The target is a small heat shock protein (SHSP) domain-containing protein from Acidobacteriota, and the sequence used here may be one domain of it. Its binding site combines helical surface with neighbouring strands and a loop. The binder is a nanobody of 125 residues.

Target sequence: MEQKKGTPASEAAASVERVTEPKATIKIEGQEFELDAALAQEDKTLKVVLQPHFASVENANITREVKEGKLTVTIVKRAQHKGAR

Starting binder: QVQLVESGGGVVQPGRSLRLSCAASGSGGHVLGVGWYRQAPGKQRELVASIPVVGAKINYADSVKGRFTISRDNSKNTMYLQMNSLKPEDTAVYYCYAELLLTDDDGDPYKYNYWGQGTQVTVSS

Computed backbone of the complex, before any changes:
Amino acid sequence: MEQKKGTPASEAAASVERVTEPKATIKIEGQEFELDAALAQEDKTLKVVLQPHFASVENANITREVKEGKLTVTIVKRAQHKGAR
Amino acid sequence: QVQLVESGGGVVQPGRSLRLSCAASGSGGHVLGVGWYRQAPGKQRELVASIPVVGAKINYADSVKGRFTISRDNSKNTMYLQMNSLKPEDTAVYYCYAELLLTDDDGDPYKYNYWGQGTQVTVSS
Repeated sequence: MEQKKGTPASEAAASVERVTEPKATIKIEGQEFELDAALAQEDKTLKVVLQPHFASVENANITREVKEGKLTVTIVKRAQHKGAR
Repeated sequence: QVQLVESGGGVVQPGRSLRLSCAASGSGGHVLGVGWYRQAPGKQRELVASIPVVGAKINYADSVKGRFTISRDNSKNTMYLQMNSLKPEDTAVYYCYAELLLTDDDGDPYKYNYWGQGTQVTVSS
């Protein structure tokens, strides 16, 4: 009686994500708009761009998702943080 | 290094139109916003119109709303100001402006503002 053997390496290859669209969707404070994808890929850069318009970005949770080459960045204001504001 | 060059200024009669152009040259950074300011003799430079990259909301000074239209052709790195129904109080030097996000030697982003040399608009009979 022989057992089937798994090959987990092939599943990792299928999860490659690429940003191919020039614009990214930014979701923050219930608003949604587009921004050049190059400005949205790193937290440091994104915060510099958004801080004058959305001060909450400084202490927000930032998550990124790529679907069909389109980057979506979701920015959610954190509840009161332990340790400091 | 970025250079901004305005064109399209001139002398016109009240009620006429002018179209200003602002061509950007050079490289580096990402544009965060573009716009037009003007300065009349003896006055402070004031915002006329701007297009920010965040929120896509075009801003106009109250004194030009309904008469001036700002637009941008990203494929040509060129911005325009269509000025209709010109009045003597629109007489000023018009400057285009660009705010860019640049990167310093340590890789940290920072903002920097570039200004054109200005183009004269004179509205008089």

All structures and effects on binding described here are computed by a predictive model, and none is a laboratory measurement. Residues are numbered sequentially along each chain, not by an antibody scheme. Every replacement is made in the binder, and each variant is compared with its parent, the best design up to that point.

The first variant changes valine 54 to leucine and glycine 55 to aspartate, both in the CDR2 loop. Val54 sits against target Phe33, Leu50, His53 and Phe54, while Gly55 grazes Phe33. Were the binder to take on this pair, the predicted result would be little change in binding, so the parent stays. Leu54 keeps those contacts except Phe54, and Asp55 only brushes target Phe33 and Glu34. Leucine probably preserves enough of valine's nonpolar character for this largely hydrophobic patch.

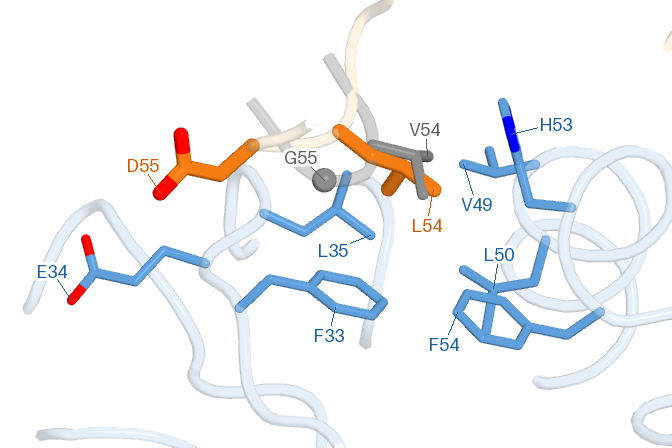
Valine 54 to leucine and glycine 55 to aspartate near target Phe33, Leu50, His53 and Phe54, with old side chains gray, new ones orange and target residues blue. Throughout, dashed lines are the polar contacts of just the one model drawn; only those that persist from model to model count as bonds in the text.

The next variant changes histidine 30 to tyrosine in CDR1 and threonine 103 to isoleucine in CDR3. His30 rests on target Leu39, and Thr103 has no lasting contact. All told, this variant is predicted to bind more strongly, and it becomes the parent. Tyr30 covers target Asp36, Ala38 and Leu39, Ile103 lightly touches target Thr45, and binder Gly107 gains a backbone hydrogen bond to target Lys44. The larger ring plausibly buries more surface, although the two replacements are not tested separately.

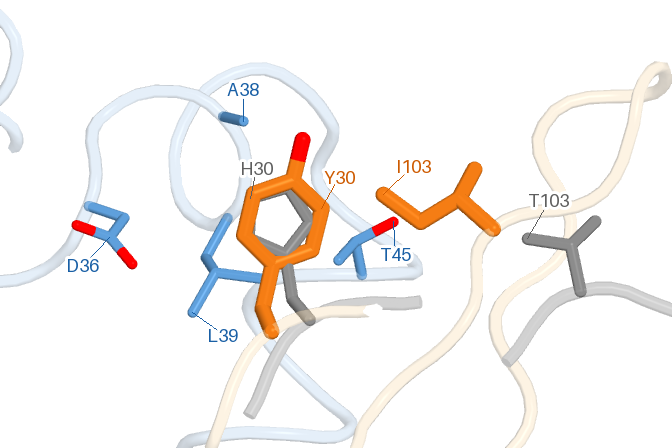
Histidine 30 to tyrosine and threonine 103 to isoleucine, with target Asp36, Ala38, Leu39 and Thr45.

Proline 52 to valine, valine 53 to lysine and lysine 111 to isoleucine follow together. In CDR2, Pro52 grazes target His53, and Val53 grazes target Glu34 and Leu35. In CDR3, Lys111 lies against target Val48 and hydrogen bonds to its backbone. Once these are introduced, the modelled interaction strengthens, and all three are carried forward. Val52 remains peripheral, while Lys53 forms a salt bridge with target Asp36 despite approaching the like charge of target Lys23. Ile111 keeps the Val48 packing without the hydrogen bond, and binder Leu101 shifts from Val48 toward target Leu39 and Val49. The new charge pair or the reorganized nonpolar packing could account for the gain.

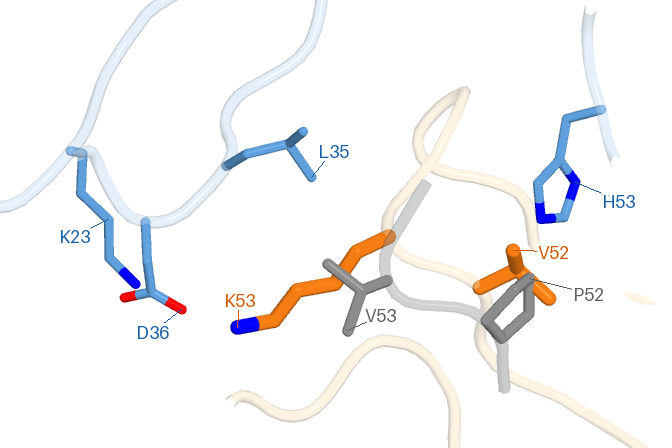
Valine 53 to lysine and proline 52 to valine, with target Lys23, Leu35, Asp36 and His53.

Another variant combines alanine 56 to arginine, isoleucine 103 to valine and glycine 107 to proline. Ala56 and Ile103 lightly touch target Phe33 and Thr45, respectively, and Gly107 makes the backbone hydrogen bond to Lys44. The predicted effect on binding is unfavorable, and the parent is retained. Arg56 lies more fully against Phe33, but neither Val103 nor Pro107 holds a steady contact. Proline restricts the backbone far more than glycine does, which may cost the loop its hydrogen bond.

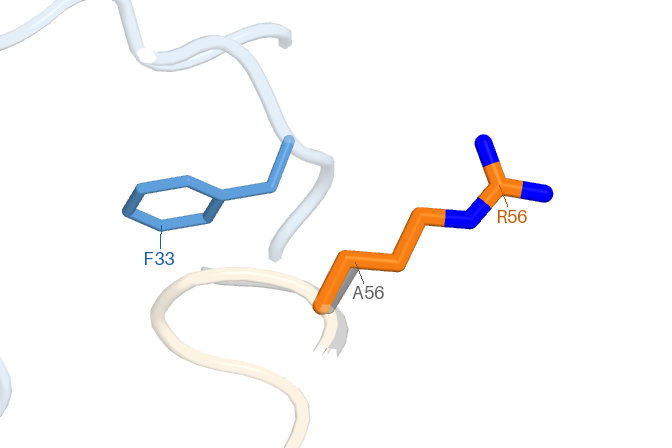
Alanine 56 to arginine beside target Phe33.

Valine 54 to tyrosine is then joined by glycine 107 to glutamate and proline 109 to valine. Val54 occupies the patch around target Phe33, Gly107 bonds to target Lys44, and Pro109 lies across Lys44, Thr45 and Val48 on a target helix. With these replacements, the expected result would be a large loss of binding, so they are dropped. The model cannot place the binder reliably. Tyrosine may crowd the patch, or the CDR3 changes may distort that loop.

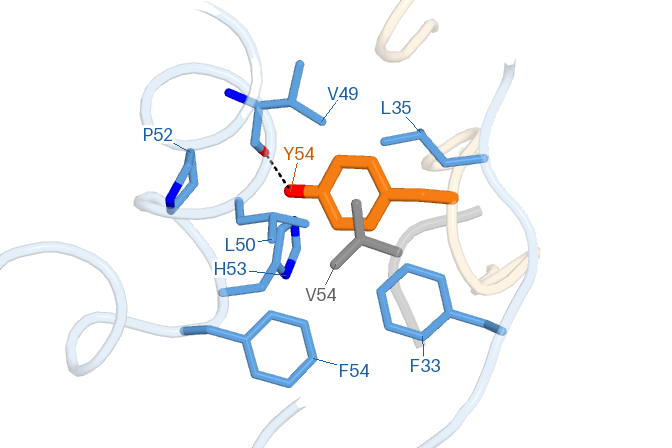
Valine 54 to tyrosine among target residues including Phe33, Leu50, His53 and Phe54.

The following variant changes tyrosine 30 to valine and aspartate 108 to tryptophan. Tyr30 covers target Asp36, Ala38 and Leu39, and Asp108 in CDR3 forms a salt bridge with target Lys44. Overall, it is predicted to bind far more weakly and is set aside. No dependable binding geometry emerges. Valine offers less surface than tyrosine, and tryptophan puts a bulky neutral ring in place of the lysine's partner, so either could contribute.

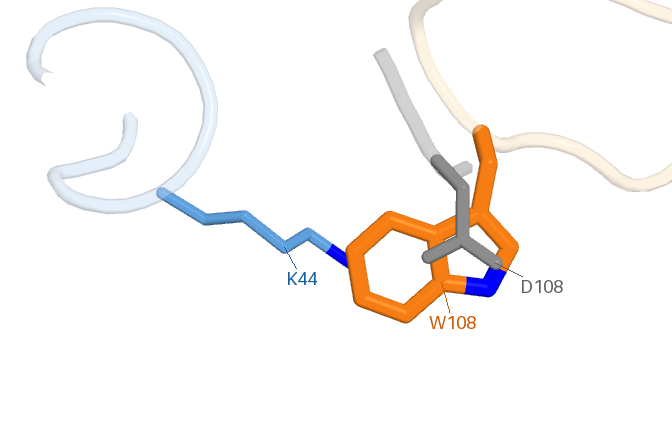
Aspartate 108 to tryptophan near target Lys44, with the variant overlaid on the parent's pose.

Valine 54 to leucine returns, now with glycine 55 to tyrosine. Val54 holds its usual patch, and Gly55 skims target Gln31 and Phe33. Once both are introduced, the modelled interaction weakens sharply, and the parent stands. The binder's placement is uncertain. Because leucine was tolerated alongside Asp55, a lack of room for Tyr55 is the likelier cause, though that earlier comparison used a different parent.

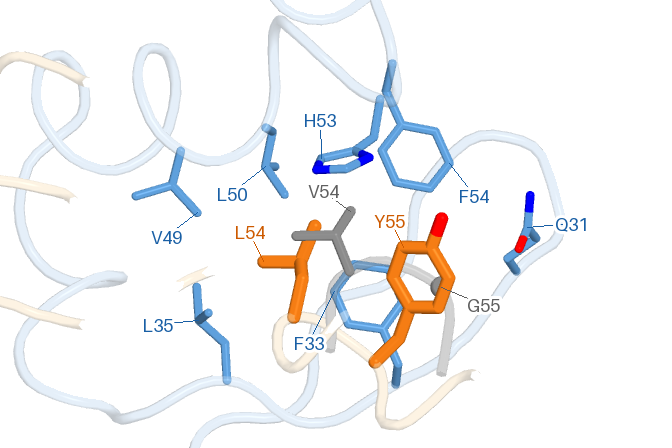
Valine 54 to leucine and glycine 55 to tyrosine, with target residues including Gln31, Phe33, Leu50 and Phe54.

Leucine 101 to valine is made alone. This CDR3 leucine contacts target Leu39, Thr45 and Val49. The computed effect on binding is favorable, and the variant becomes the parent. Val101 retains only the Leu39 contact, so the contacts themselves do not explain the gain. A shorter, β-branched side chain may fit more easily or steady the base of the loop.

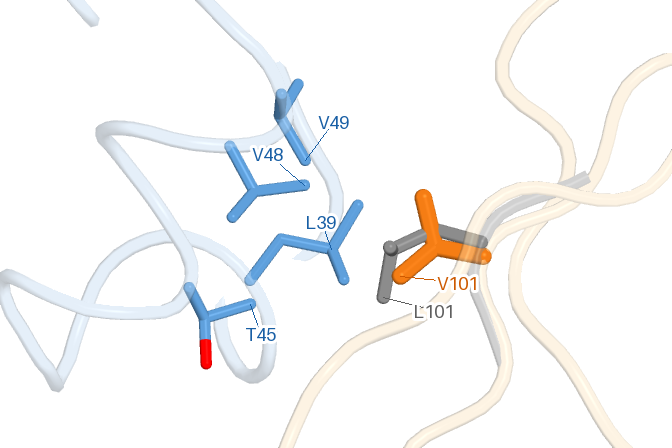
Leucine 101 to valine, with target Leu39, Thr45, Val48 and Val49.

Next come tyrosine 30 to asparagine and proline 109 to phenylalanine. Tyr30 spans target Asp36, Ala38 and Leu39, while Pro109 rests on target Lys44, Thr45 and Val48. Were the binder to adopt both, the predicted result would be a large loss of binding, and neither is kept. Asn30 no longer reaches Ala38. Phe109 touches the same residues as proline, but binder Gly107 and Asp108 lose their bonds to Lys44, and binder Ile111 leaves Val48. This suggests that the CDR3 tip is displaced, possibly compounded by the smaller residue at position 30.

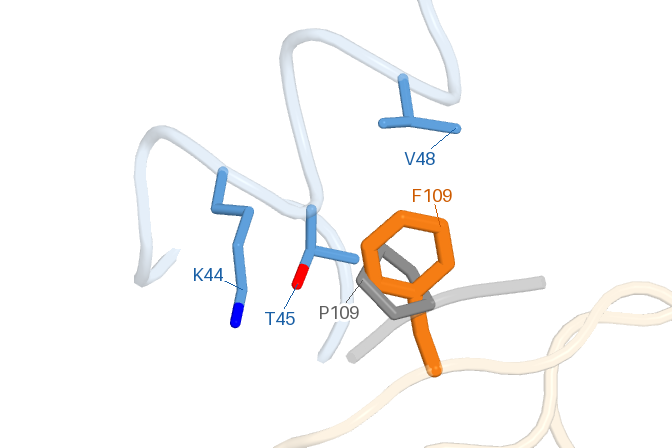
Proline 109 to phenylalanine, with target Lys44, Thr45 and Val48.

A further variant changes valine 31 to alanine, leucine 32 to aspartate and alanine 56 to serine. In CDR1, Val31 grazes target Asp36 and Leu32 sits on target Val49, while Ala56 in CDR2 grazes target Phe33. Taken together, the replacements are predicted to make binding much weaker, and the parent remains. The binder shifts on the target, and Asp32 hydrogen bonds to target His53 instead of covering Val49. Ala31 and Ser56 make only marginal contacts. Putting a charge where two nonpolar side chains met is the most plausible cause.

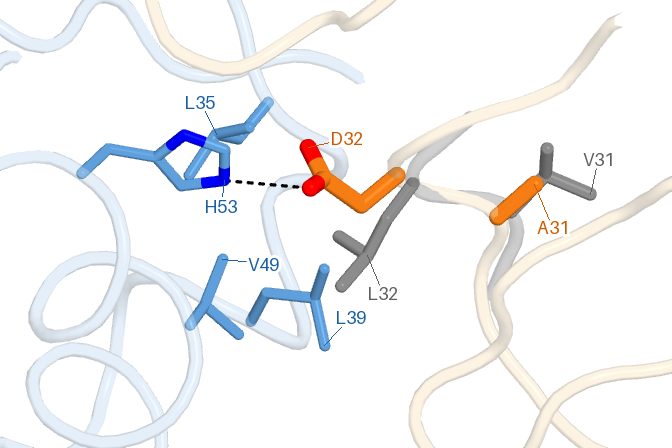
Leucine 32 to aspartate and valine 31 to alanine, with target Leu35, Leu39, Val49 and His53.

Lysine 53 to glutamate is paired with aspartate 108 to asparagine. The original residues form salt bridges with target Asp36 and Lys44, respectively, and Lys53 also lies near target Lys23. Once the pair is introduced, the modelled interaction persists essentially unaltered, so the parent is unchanged. Glu53 merely brushes target Phe33, Glu34 and Leu35, while Asn108 hydrogen bonds to Lys44. Neither salt bridge appears essential, perhaps because asparagine keeps a polar link and the repulsion from Lys23 is removed.

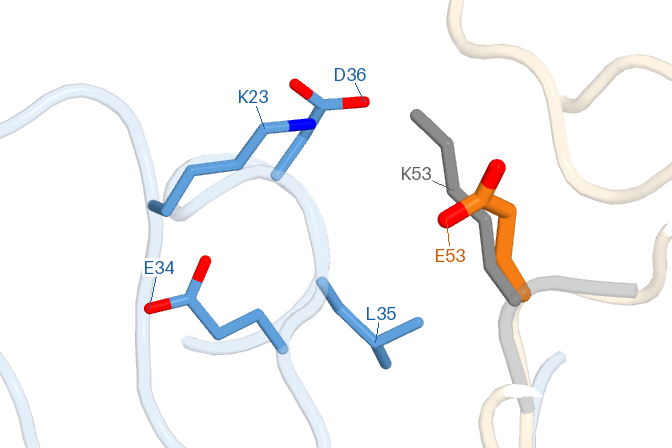
Lysine 53 to glutamate, with target Lys23, Glu34, Leu35 and Asp36.

The next combination is glycine 55 to serine, aspartate 108 to serine and isoleucine 111 to glycine. Gly55 skims target Gln31 and Phe33, Asp108 pairs with target Lys44, and Ile111 covers target Val48. The predicted effect is strongly unfavorable, and the variant is discarded. The model settles on no trustworthy arrangement. Glycine offers no side chain to Val48 and Ser108 may be too short to reach Lys44, but the individual effects are unresolved.

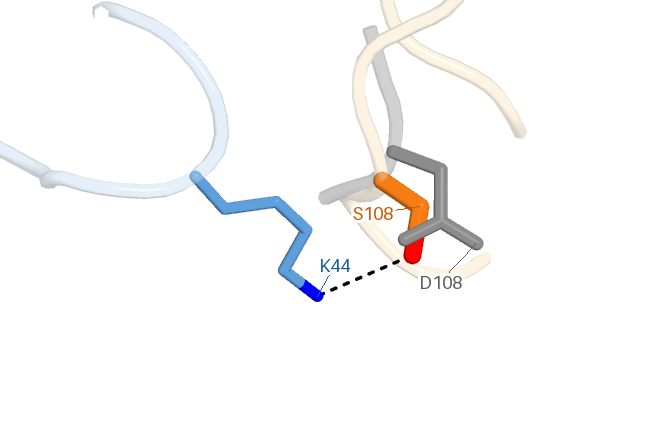
Aspartate 108 to serine near target Lys44.

Tyrosine 30 to leucine, valine 54 to tyrosine and aspartate 108 to glutamate alter all three CDR loops. The original residues engage target Leu39 and its neighbours, the Phe33 patch and Lys44, respectively. With all three, the expected result would be a severe loss of binding, so the parent is kept. The modelled complex is too uncertain to yield contacts. Glutamate preserves the charge, and Tyr54 appeared in an earlier failed placement, so crowding at position 54 or the lost ring at position 30 seems more likely to be responsible.

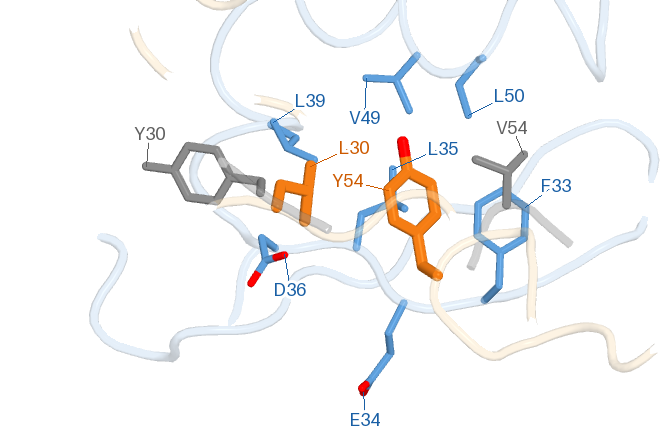
Valine 54 to tyrosine and tyrosine 30 to leucine, overlaid on the parent's pose, with target residues including Phe33, Asp36, Leu39 and Leu50.

Valine 31 to isoleucine then accompanies valine 54 to lysine. Val31 lightly touches target Asp36, and Val54 nestles among target Phe33, Leu50, His53 and Phe54. On the whole, this variant is predicted to bind far more weakly and is not retained. Its position on the target is unresolved. The change at position 31 is conservative, so the cost of bringing a charge into a hydrophobic patch is the more probable reason.

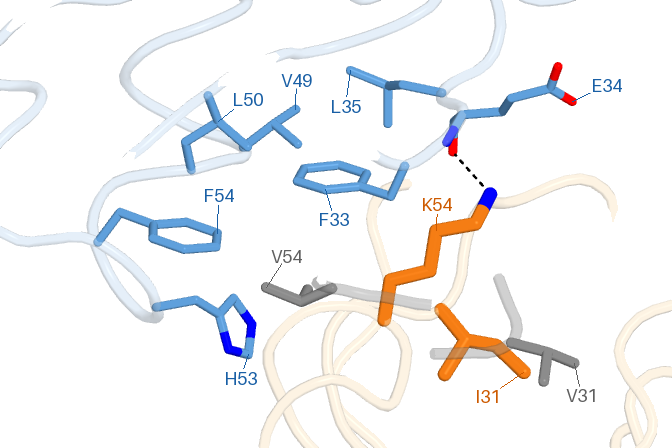
Valine 54 to lysine and valine 31 to isoleucine, with target residues including Phe33, Leu50, His53 and Phe54.

Proline 109 to leucine is tested by itself, replacing the ring that lies on target Lys44, Thr45 and Val48. Once leucine is introduced, the modelled interaction weakens, and proline stays. Leu109 contacts only Thr45, binder Gly107 and Asp108 both release Lys44, and binder Ile111 comes off Val48. Since one replacement disturbs all of these, proline probably helps shape the loop as well as fitting the helix.

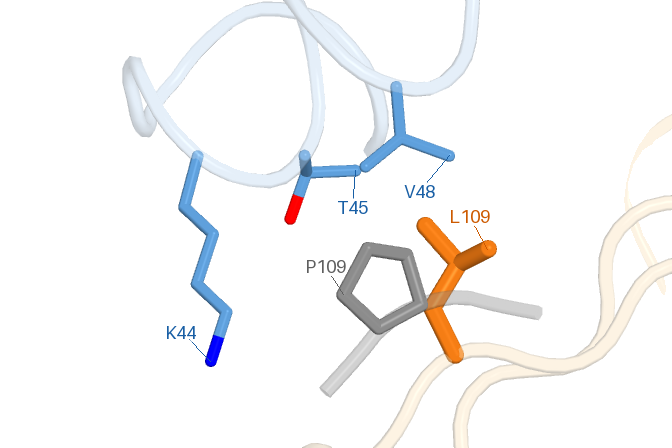
Proline 109 to leucine, with target Lys44, Thr45 and Val48.

Another variant brings together lysine 53 to arginine, glycine 107 to phenylalanine and proline 109 to phenylalanine. Lys53 pairs with target Asp36, Gly107 bonds to target Lys44, and Pro109 lies on the same helix. The computed effect on binding is highly unfavorable, and the parent is retained. No reliable complex is obtained. Arginine keeps the positive charge, so the two large rings in the CDR3 tip are the more likely source of disruption.

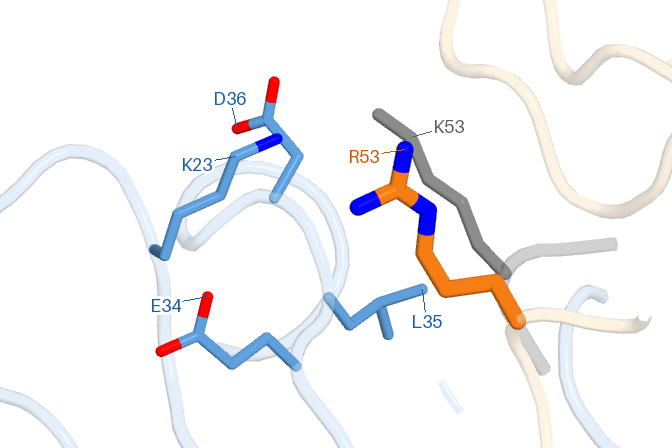
Lysine 53 to arginine, with target Lys23, Glu34, Leu35 and Asp36.

Tyrosine 30 to arginine is combined with aspartate 108 to glutamate and proline 109 to valine. Tyr30 covers target Asp36, Ala38 and Leu39, Asp108 pairs with target Lys44, and Pro109 contacts Lys44, Thr45 and Val48. Were the binder to take these on, the predicted result would be a loss of binding, so they are left out. Arg30 loses Ala38 and forms a salt bridge with Asp36, while binder Lys53 loses its own. Glu108 keeps the Lys44 bridge, Val109 no longer lies against Lys44, and binder Ile103 settles onto Thr45. Exchanging one salt bridge for another apparently does not make up for losing the tyrosine and proline rings.

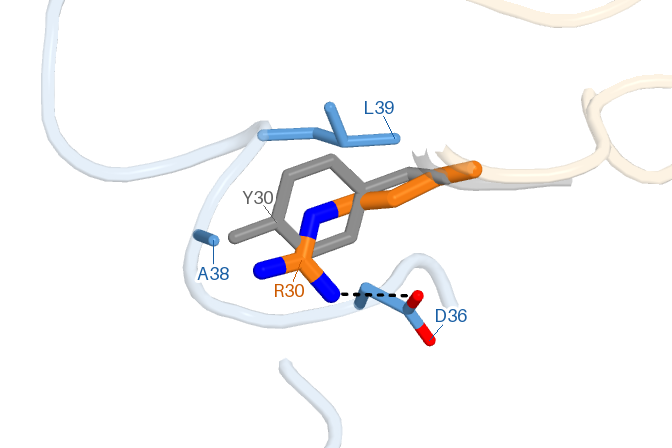
Tyrosine 30 to arginine, with target Asp36, Ala38 and Leu39.

The best design overall is the leucine 101 to valine variant, which also carries Tyr30, Val52, Lys53, Ile103 and Ile111. It is predicted to bind far better than the starting binder, with a confidently modelled interface.

Final binder: QVQLVESGGGVVQPGRSLRLSCAASGSGGYVLGVGWYRQAPGKQRELVASIVKVGAKINYADSVKGRFTISRDNSKNTMYLQMNSLKPEDTAVYYCYAELVLIDDDGDPYIYNYWGQGTQVTVSS

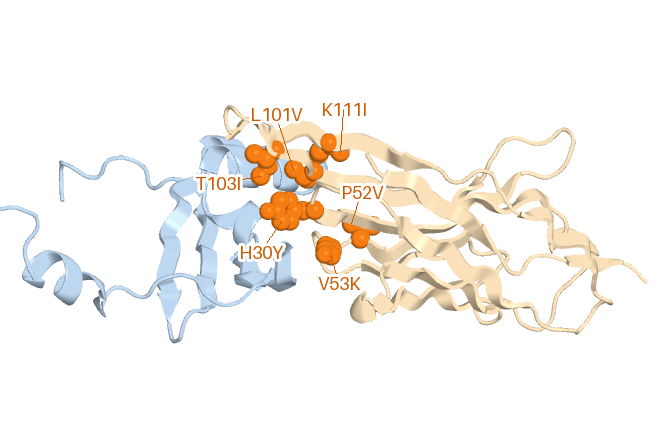
The final complex, with the target pale blue, the binder pale orange and the side chains that differ from the start as orange spheres.

The predictions favor a binder that covers this target's nonpolar surface with well-fitted side chains. In CDR1, they favor tyrosine at position 30 over target Asp36, Ala38 and Leu39, and leucine at position 32 against target Val49. In CDR2, position 54 suits a compact aliphatic residue against target Phe33, Leu50, His53 and Phe54. In CDR3, they favor valine at position 101 against target Leu39, proline at 109 on the helix and isoleucine at 111 against target Val48. Binder Gly107 and a residue at 108 that can bond to target Lys44 complete that loop, whereas the charges at binder positions 53 and 108 appear negotiable.

The predictions argue against a charge at binder position 32 or 54, bulky aromatics at 54, 55 or 107 to 109, and removal of Tyr30, Gly107, Pro109 or the side chain at 111. Most of these cautions rest on combined replacements, and only the preferences for Val101 and Pro109 over leucine are established by single changes in the model.